Student: The target is a CBS domain-containing protein from Candidatus Glassbacteria.

Target sequence: MEKVSDMLKVKGSQVLTIYEDKTIADAVAVLVEHNIGSLIVMDHQHKIAGIITERDVLRLTHRHSRDFLGLKVKDGMTRKDDLIVGVLEDTLDYIMQVMTQNKIRHVPIIQGERLLGLLSIGDVVKAQLHAATTENHYLRDYLGDKYPA

Starting nanobody: QVQLVESGGGLVQAGGSLKVSCAASGRSISTYTVAWFRQAPGKEREFVSGIRRDDYTYYADSVKGRFTISRDNTKNTVSLQMDSLKPEDTAVYYCAASPGGYLFSVKPEDFDYWGQGTQVTVSS

Structure prediction before any mutation:
Amino acid sequence: MEKVSDMLKVKGSQVLTIYEDKTIADAVAVLVEHNIGSLIVMDHQHKIAGIITERDVLRLTHRHSRDFLGLKVKDGMTRKDDLIVGVLEDTLDYIMQVMTQNKIRHVPIIQGERLLGLLSIGDVVKAQLHAATTENHYLRDYLGDKYPA
Amino acid sequence: QVQLVESGGGLVQAGGSLKVSCAASGRSISTYTVAWFRQAPGKEREFVSGIRRDDYTYYADSVKGRFTISRDNTKNTVSLQMDSLKPEDTAVYYCAASPGGYLFSVKPEDFDYWGQGTQVTVSS
């Protein structure tokens, strides 16, 4: 699996979102209920405002008292100006490099301003492992055919 | 590492048009976000327009509707067509490139590679 577009065909394109004026408590409820690590944050014009992750929530618990659950999502999220994204033509190798270099675990996928999906580091690692295993299998078959045991 | 060279600056009357171009060498610009910034005398460098690696274009409010950014991957260039020019558009125009994947790169700090600039002067 070589491109983001190929991955989205397999994973699907639905992404859970939350409005930026919801509370951190609301975000936590969605993350826990759906057993997911991140939510795309939207404004009321249906544009991407940012991303809120479990790590962002953890960071808020450190910086705030027990009142962090009442903070707005927009106050704890990675804002769109700092948001790193992928596009359909990106390779999964590029996405993996972006994730490792920037120490992020989720990359929203966009076309123009439209949200198309979300890739996690788990999605990318699984696909890259499968590609490497498949390549190894082909190399062993080629070497076995050319140099019979 | 990409190297950027701007060209096409000059003197033009208000209401006129001018096209500035940014030629890249060393690497293909197709994987970069490329942007134009401008700096008027005594002012800070400000964002003008950007083109993302998926060809999505975005503009500062002050130039929206008058300026058009485009990329030609075969010539490895990014161009800025400037129409309906005003005296306040007078500045040195810089092209800049970022290998990063930001949704919108609009701050000078987001860009790693810079050209030397080309002067655009709009007479009243």

All structures and binding effects here are a model's predictions, untested by any assay.

Numbering each chain sequentially, which direction does binding move with L to E at binder position 103?

Tutor: Sharply downward, in the prediction. In CDR3, L103 rests against target V85 and makes a backbone hydrogen bond with target L83. The glutamate design has no reliable placement, perhaps because burying a charge beside valine is costly. The starting design stays.

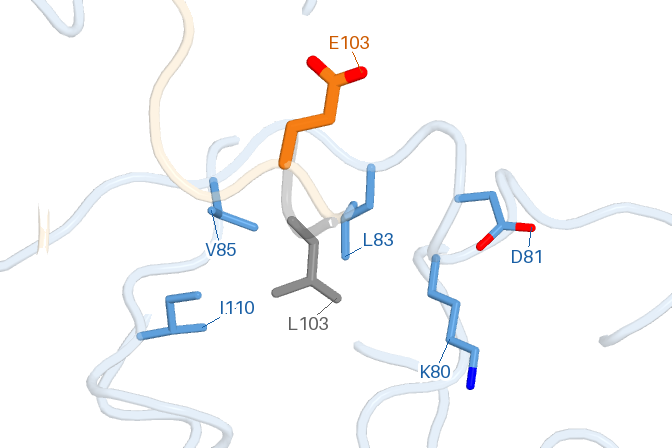
L to E at position 103, overlaid on the earlier pose near target L83 and V85, with the old side chain gray, the new orange and target residues blue. Throughout, dashed lines are the polar contacts of just the one model drawn; some don't hold up in repeat predictions, and the text doesn't count them.

Student: How does G to E at position 101 compare with the best design so far?

Tutor: Its predicted affinity falls far short. Binder G101, also in CDR3, pairs its backbone with that of target V85. With glutamate, no convincing complex emerges; there may be little room for a side chain where the backbones meet.

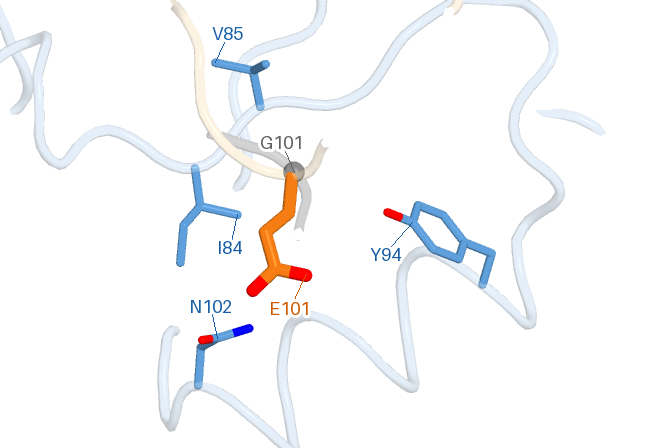
G to E at position 101, with target I84, V85 and Y94.

Student: Is binding diminished with R to L at position 53, Y to I at 102 and L to M at 103?

Tutor: Yes, predicted binding is greatly diminished. In CDR2, R53 forms a salt bridge with target D90, bonds to the V85 backbone and leans on Y94, while binder Y102 lies against target D82 and I84. Leucine cannot supply arginine's polar bonds, but with three replacements and no dependable pose, the blame cannot be assigned.

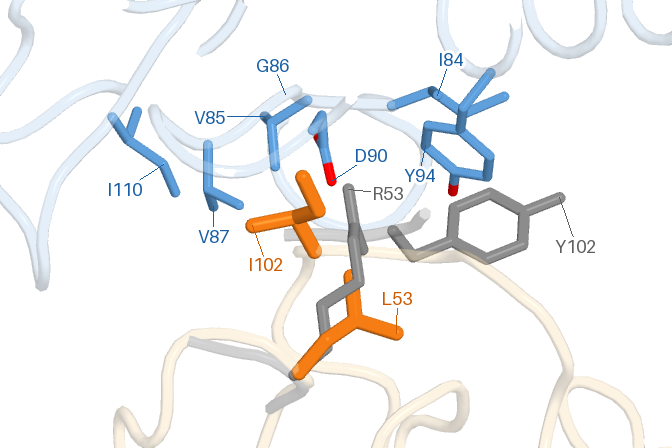
R to L at position 53 and Y to I at 102, overlaid on the earlier pose near target I84, D90 and Y94.

Student: Characterise the effect of Y to N at position 102 with F to R at 104.

Tutor: Very unfavourable: modelled binding suffers, and the nanobody's placement becomes uncertain. Asparagine may cover target D82 and I84 less well than tyrosine does. Binder F104 only grazes target E113, though a new charge there could also matter.

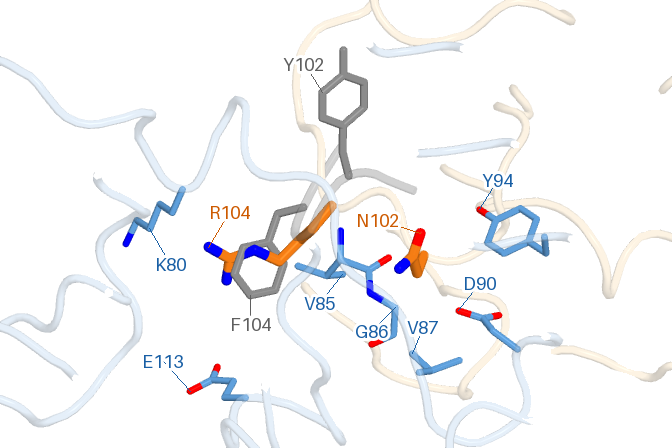
Y to N at position 102 and F to R at 104, overlaid on the earlier pose with target K80, V85 and E113.

Student: Does F to L at position 104, with D to Y at 110, do anything to binding at all?

Tutor: Yes, it strengthens predicted binding. Binder D110 has no lasting contact, whereas tyrosine lies against target D82 and hydrogen-bonds to it. Binder position 104 merely trades a faint touch on target E113 for one on D81. Swapping an acid for a hydrogen-bond donor plausibly suits this acidic patch, though neither replacement is seen alone. Both carry forward.

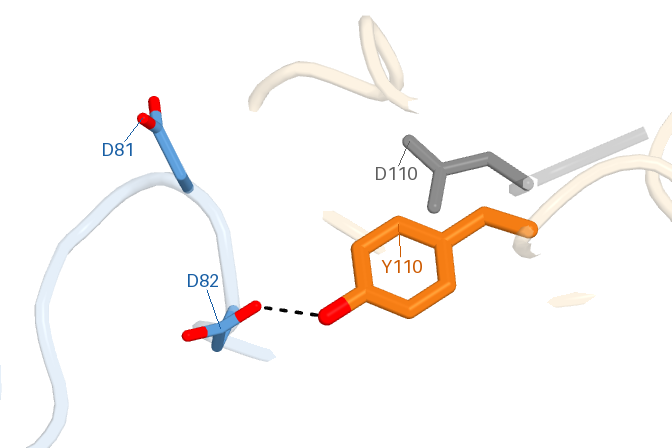
D to Y at position 110, with target D81 and D82.

Student: Could P to F at position 99, Y to R at 102 and L to W at 103 weaken the interaction?

Tutor: Unlikely; they are predicted to strengthen it. Binder P99 offers only a backbone hydrogen bond to target Y94, while phenylalanine spreads along the target helix over Y94, Q97, V98 and Q101. Arginine keeps tyrosine's contacts with target D82 and I84, adding L83 and a bond to the D82 backbone. Tryptophan retains leucine's contacts with target K80, L83 and V85, and also reaches I48, D81 and I110.

The backbones of binder T31 and G100 now bond to target Y94, while binder K107 loses a salt bridge to target D82. Burying more nonpolar surface probably helps, but the credit belongs to the set. This becomes the best design so far.

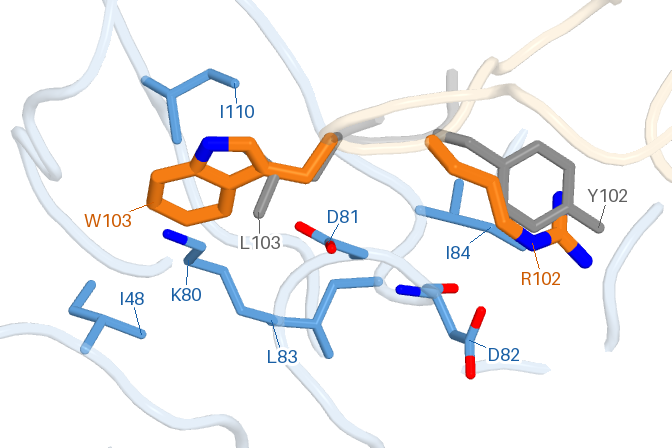
L to W at position 103 and Y to R at 102, with target I48, D82, I84 and I110.

Student: Which way does binding move with R to K at position 53, Y to D at 56 and F to R at 99?

Tutor: Steeply downward, by prediction, leaving no trustworthy pose. Binder Y56 covers target G112 and E113 and hydrogen-bonds to the latter, which aspartate might repel. Lysine may not reproduce arginine's bonds to target V85, D90 and Y94, and position 99 loses its ring against the helix. Any of these could contribute.

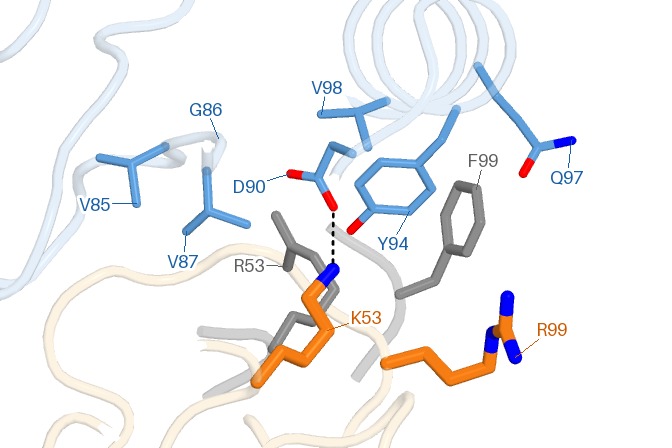
R to K at position 53 and F to R at 99, with target D90, Y94 and Q97.

Student: How does F to L at position 99 compare with the best design so far?

Tutor: It falls short in predicted affinity. Leucine still meets target Y94 and Q97 but misses V98 and Q101. Being hydrophobic seems insufficient without the ring's reach along the helix, so phenylalanine stays.

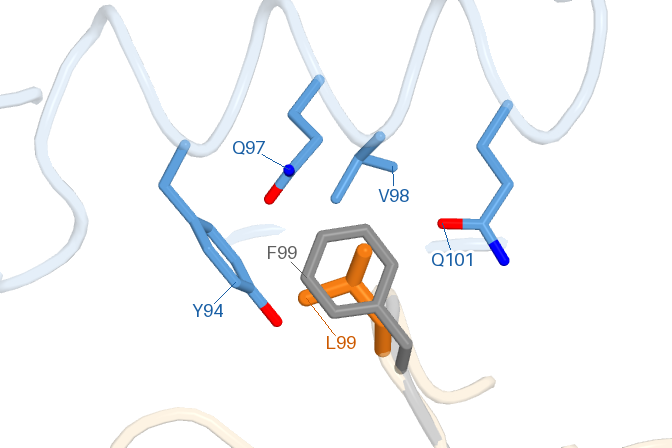
F to L at position 99, with target Y94, Q97, V98 and Q101.

Student: Is binding diminished with W to L at position 103?

Tutor: Yes, computed binding is diminished. Leucine keeps the backbone bond to target L83 and touches I48, V85 and I110, but lets go of K80 and D81. Binder T31 loses its bond to target Y94, although binder K107 regains its salt bridge. This reversal isolates tryptophan's value, which probably lies in spanning both the hydrophobic patch and its rim.

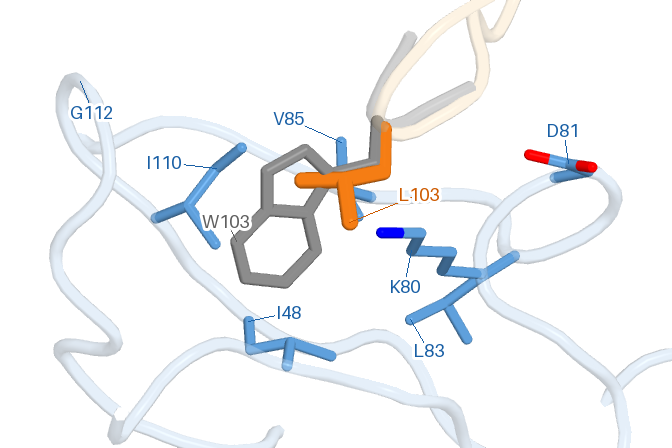
W to L at position 103, with target I48, K80, D81, V85 and I110.

Student: Characterise the effect of W to N at position 103.

Tutor: Strongly unfavourable for predicted binding. Asparagine holds the backbone bond to target L83 and the contact with V85, but abandons I48, K80, D81 and I110. Binder D54 also loses its bond to target G112, while binder Y110 settles against target D82. A small polar side chain apparently serves this greasy patch even less well than leucine.

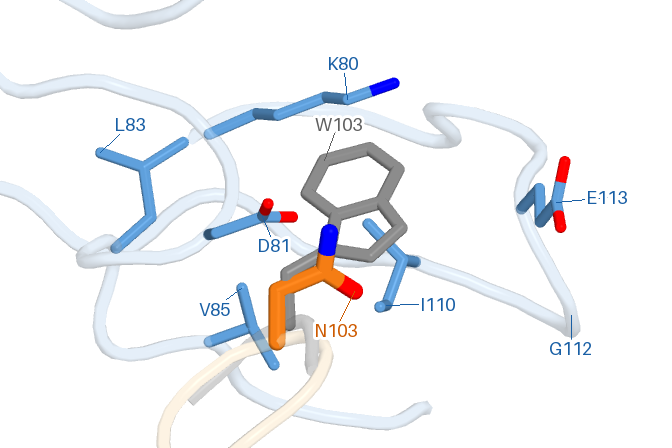
W to N at position 103, with target K80, L83, V85 and I110.

Student: Do R to D at position 53, G to I at 100 and G to V at 101 affect binding at all?

Tutor: Yes, they weaken it greatly in the model. Aspartate puts a negative charge beside target D90, where arginine makes a salt bridge. Binder position 100 trades its backbone bond to target Y94 for contact with I84, and valine preserves the backbone pairing with target V85. Binder F99 slips off target Q97 and Q101. Repulsion is a plausible cause, but so is crowding from replacing the glycines.

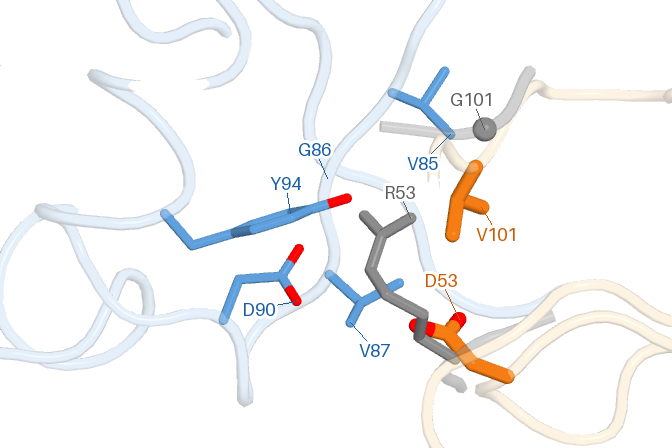
R to D at position 53 and G to V at 101, with target V85, D90 and Y94.

Student: Could T to N at position 31, with F to Y at 99, weaken the interaction?

Tutor: Yes, it is expected to weaken it. In CDR1, the T31 backbone bonds to target Y94, whereas asparagine makes no persistent contact. Tyrosine touches target Y94 but gives up Q97, V98 and Q101. Its hydroxyl may fit poorly against the helix, though the two effects cannot be separated.

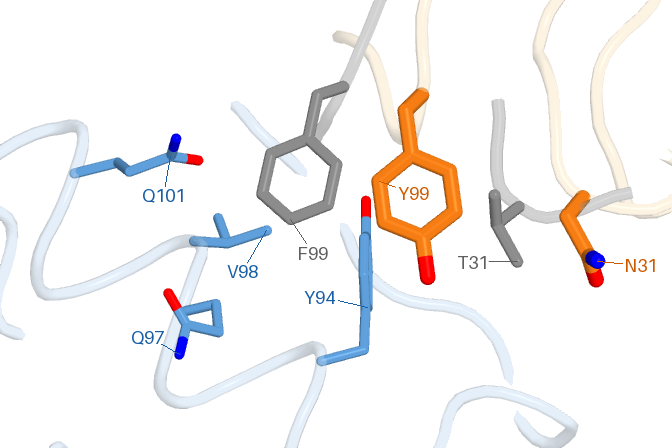
F to Y at position 99 and T to N at 31, with target Y94, Q97, V98 and Q101.

Student: Which direction does binding move with R to F at position 102 and W to F at 103?

Tutor: Far downward, as modelled. Binder F102 stays against target D82 and I84 but loses L83 and cannot donate arginine's hydrogen bond. Binder F103 loses target I48 and D81 while picking up E113. Binder T31, R53 and F99 also shed contacts, suggesting that the pair shifts how the whole nanobody sits.

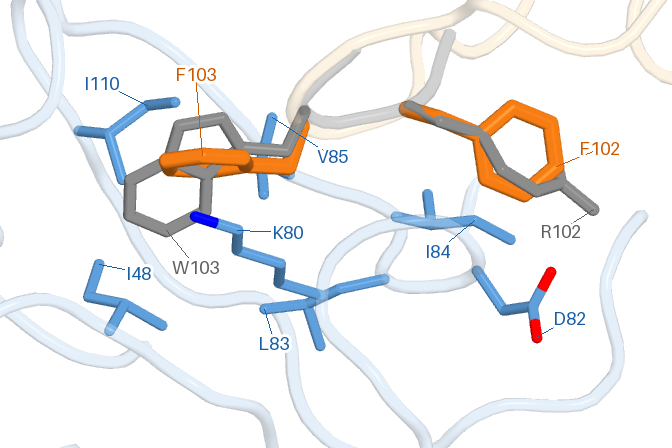
W to F at position 103 and R to F at 102, with target I48, D82, I84 and V85.

Student: How does W to L at position 103, with L to R at 104, compare with the best design so far?

Tutor: Its computed affinity is lower. Leucine at 103 keeps only target K80 and the backbone bond to L83. Binder L104 by now rests against target D81, which arginine hardly reaches despite its opposite charge. Leucine at 103 already fares worse alone, so arginine apparently offers no rescue.

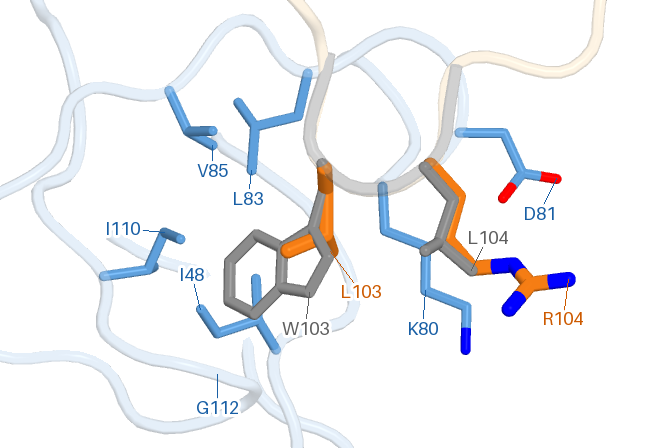
W to L at position 103 and L to R at 104, with target K80, D81 and L83.

Student: Is binding diminished with Y to W at position 56?

Tutor: No; predicted binding is enhanced. Tryptophan lies over target G112 and E113 as tyrosine does, but without the hydrogen bond to E113. The contacts alone do not explain the gain; perhaps the broader ring covers this loop better. This becomes the best design so far.

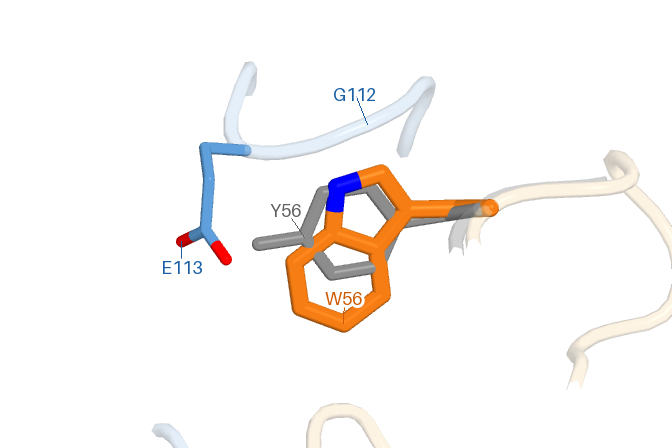
Y to W at position 56, with target G112 and E113.

Student: Characterise the effect of G to A at position 101.

Tutor: Highly unfavourable: predicted binding suffers badly. Alanine keeps the backbone bond to target V85, yet binder R53 loses its own bond to that residue, and binder T31 and F99 lose target Y94 and Q97, respectively. As with glutamate, this suggests that the loop needs glycine's small size or unusual backbone freedom.

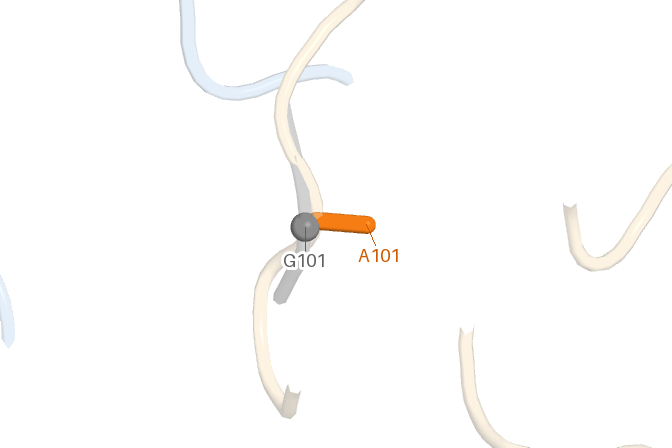
G to A at position 101, with no target residue near enough to be drawn.

Student: Does D to N at position 54 do anything to binding?

Tutor: Yes, it is predicted to weaken it considerably. Binder D54 touches target V87 and bonds to the G112 backbone. Asparagine keeps target V87 and adds E89, but loses that bond, possibly because an amide is a weaker acceptor than a carboxylate. Binder W103 and L104 also part from target D81, although binder Y110 gains a bond to its backbone. Aspartate stays.

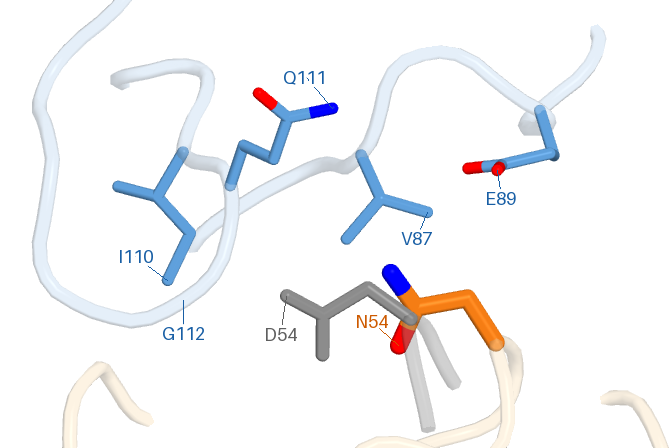
D to N at position 54, with target V87, E89 and G112.

Student: Which design is best overall?

Tutor: The one combining P to F at position 99, Y to R at 102, L to W at 103, F to L at 104, D to Y at 110 and Y to W at 56. Its predicted binding is far better than the starting design's, and its interface is modelled with confidence.

Final sequence: QVQLVESGGGLVQAGGSLKVSCAASGRSISTYTVAWFRQAPGKEREFVSGIRRDDWTYYADSVKGRFTISRDNTKNTVSLQMDSLKPEDTAVYYCAASFGGRWLSVKPEYFDYWGQGTQVTVSS

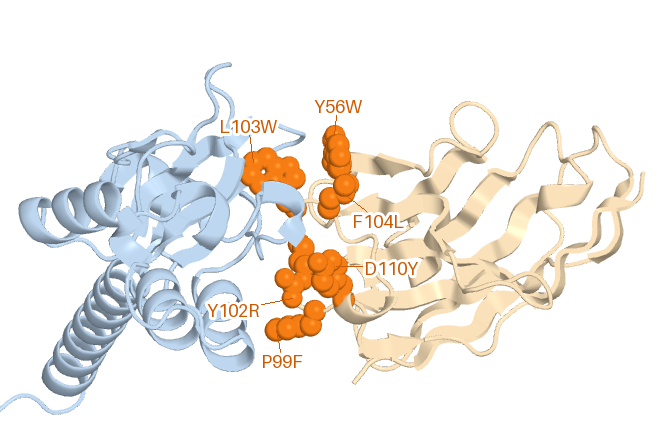
The whole final complex, with the target pale blue, the binder pale orange and side chains that differ from the start as orange spheres.

Student: What does this target want from a binder?

Tutor: The predictions favour a CDR3 whose backbone pairs with target D81, L83 and V85, flanked by large rings: binder F99 along the helix bearing target Y94, and binder W103 across target I48, V85 and I110. Binder R102, L104 and Y110 line the acidic patch at target D81 and D82, though their benefit is seen only in combinations.

In CDR2, they favour aspartate at 54 bonding to the target G112 backbone and tryptophan at 56 over the same loop. Arginine at 53, facing target D90, also looks worth keeping, although it is never replaced alone.

They argue against giving binder G101 a side chain, shrinking the residues at 99 or 103, putting a small polar or acidic residue at 103, and probably placing acids opposite target D90 or E113. They also favour overall fit above any single bond: the salt bridge from binder K107 to target D82 returns in several designs that are predicted to bind worse.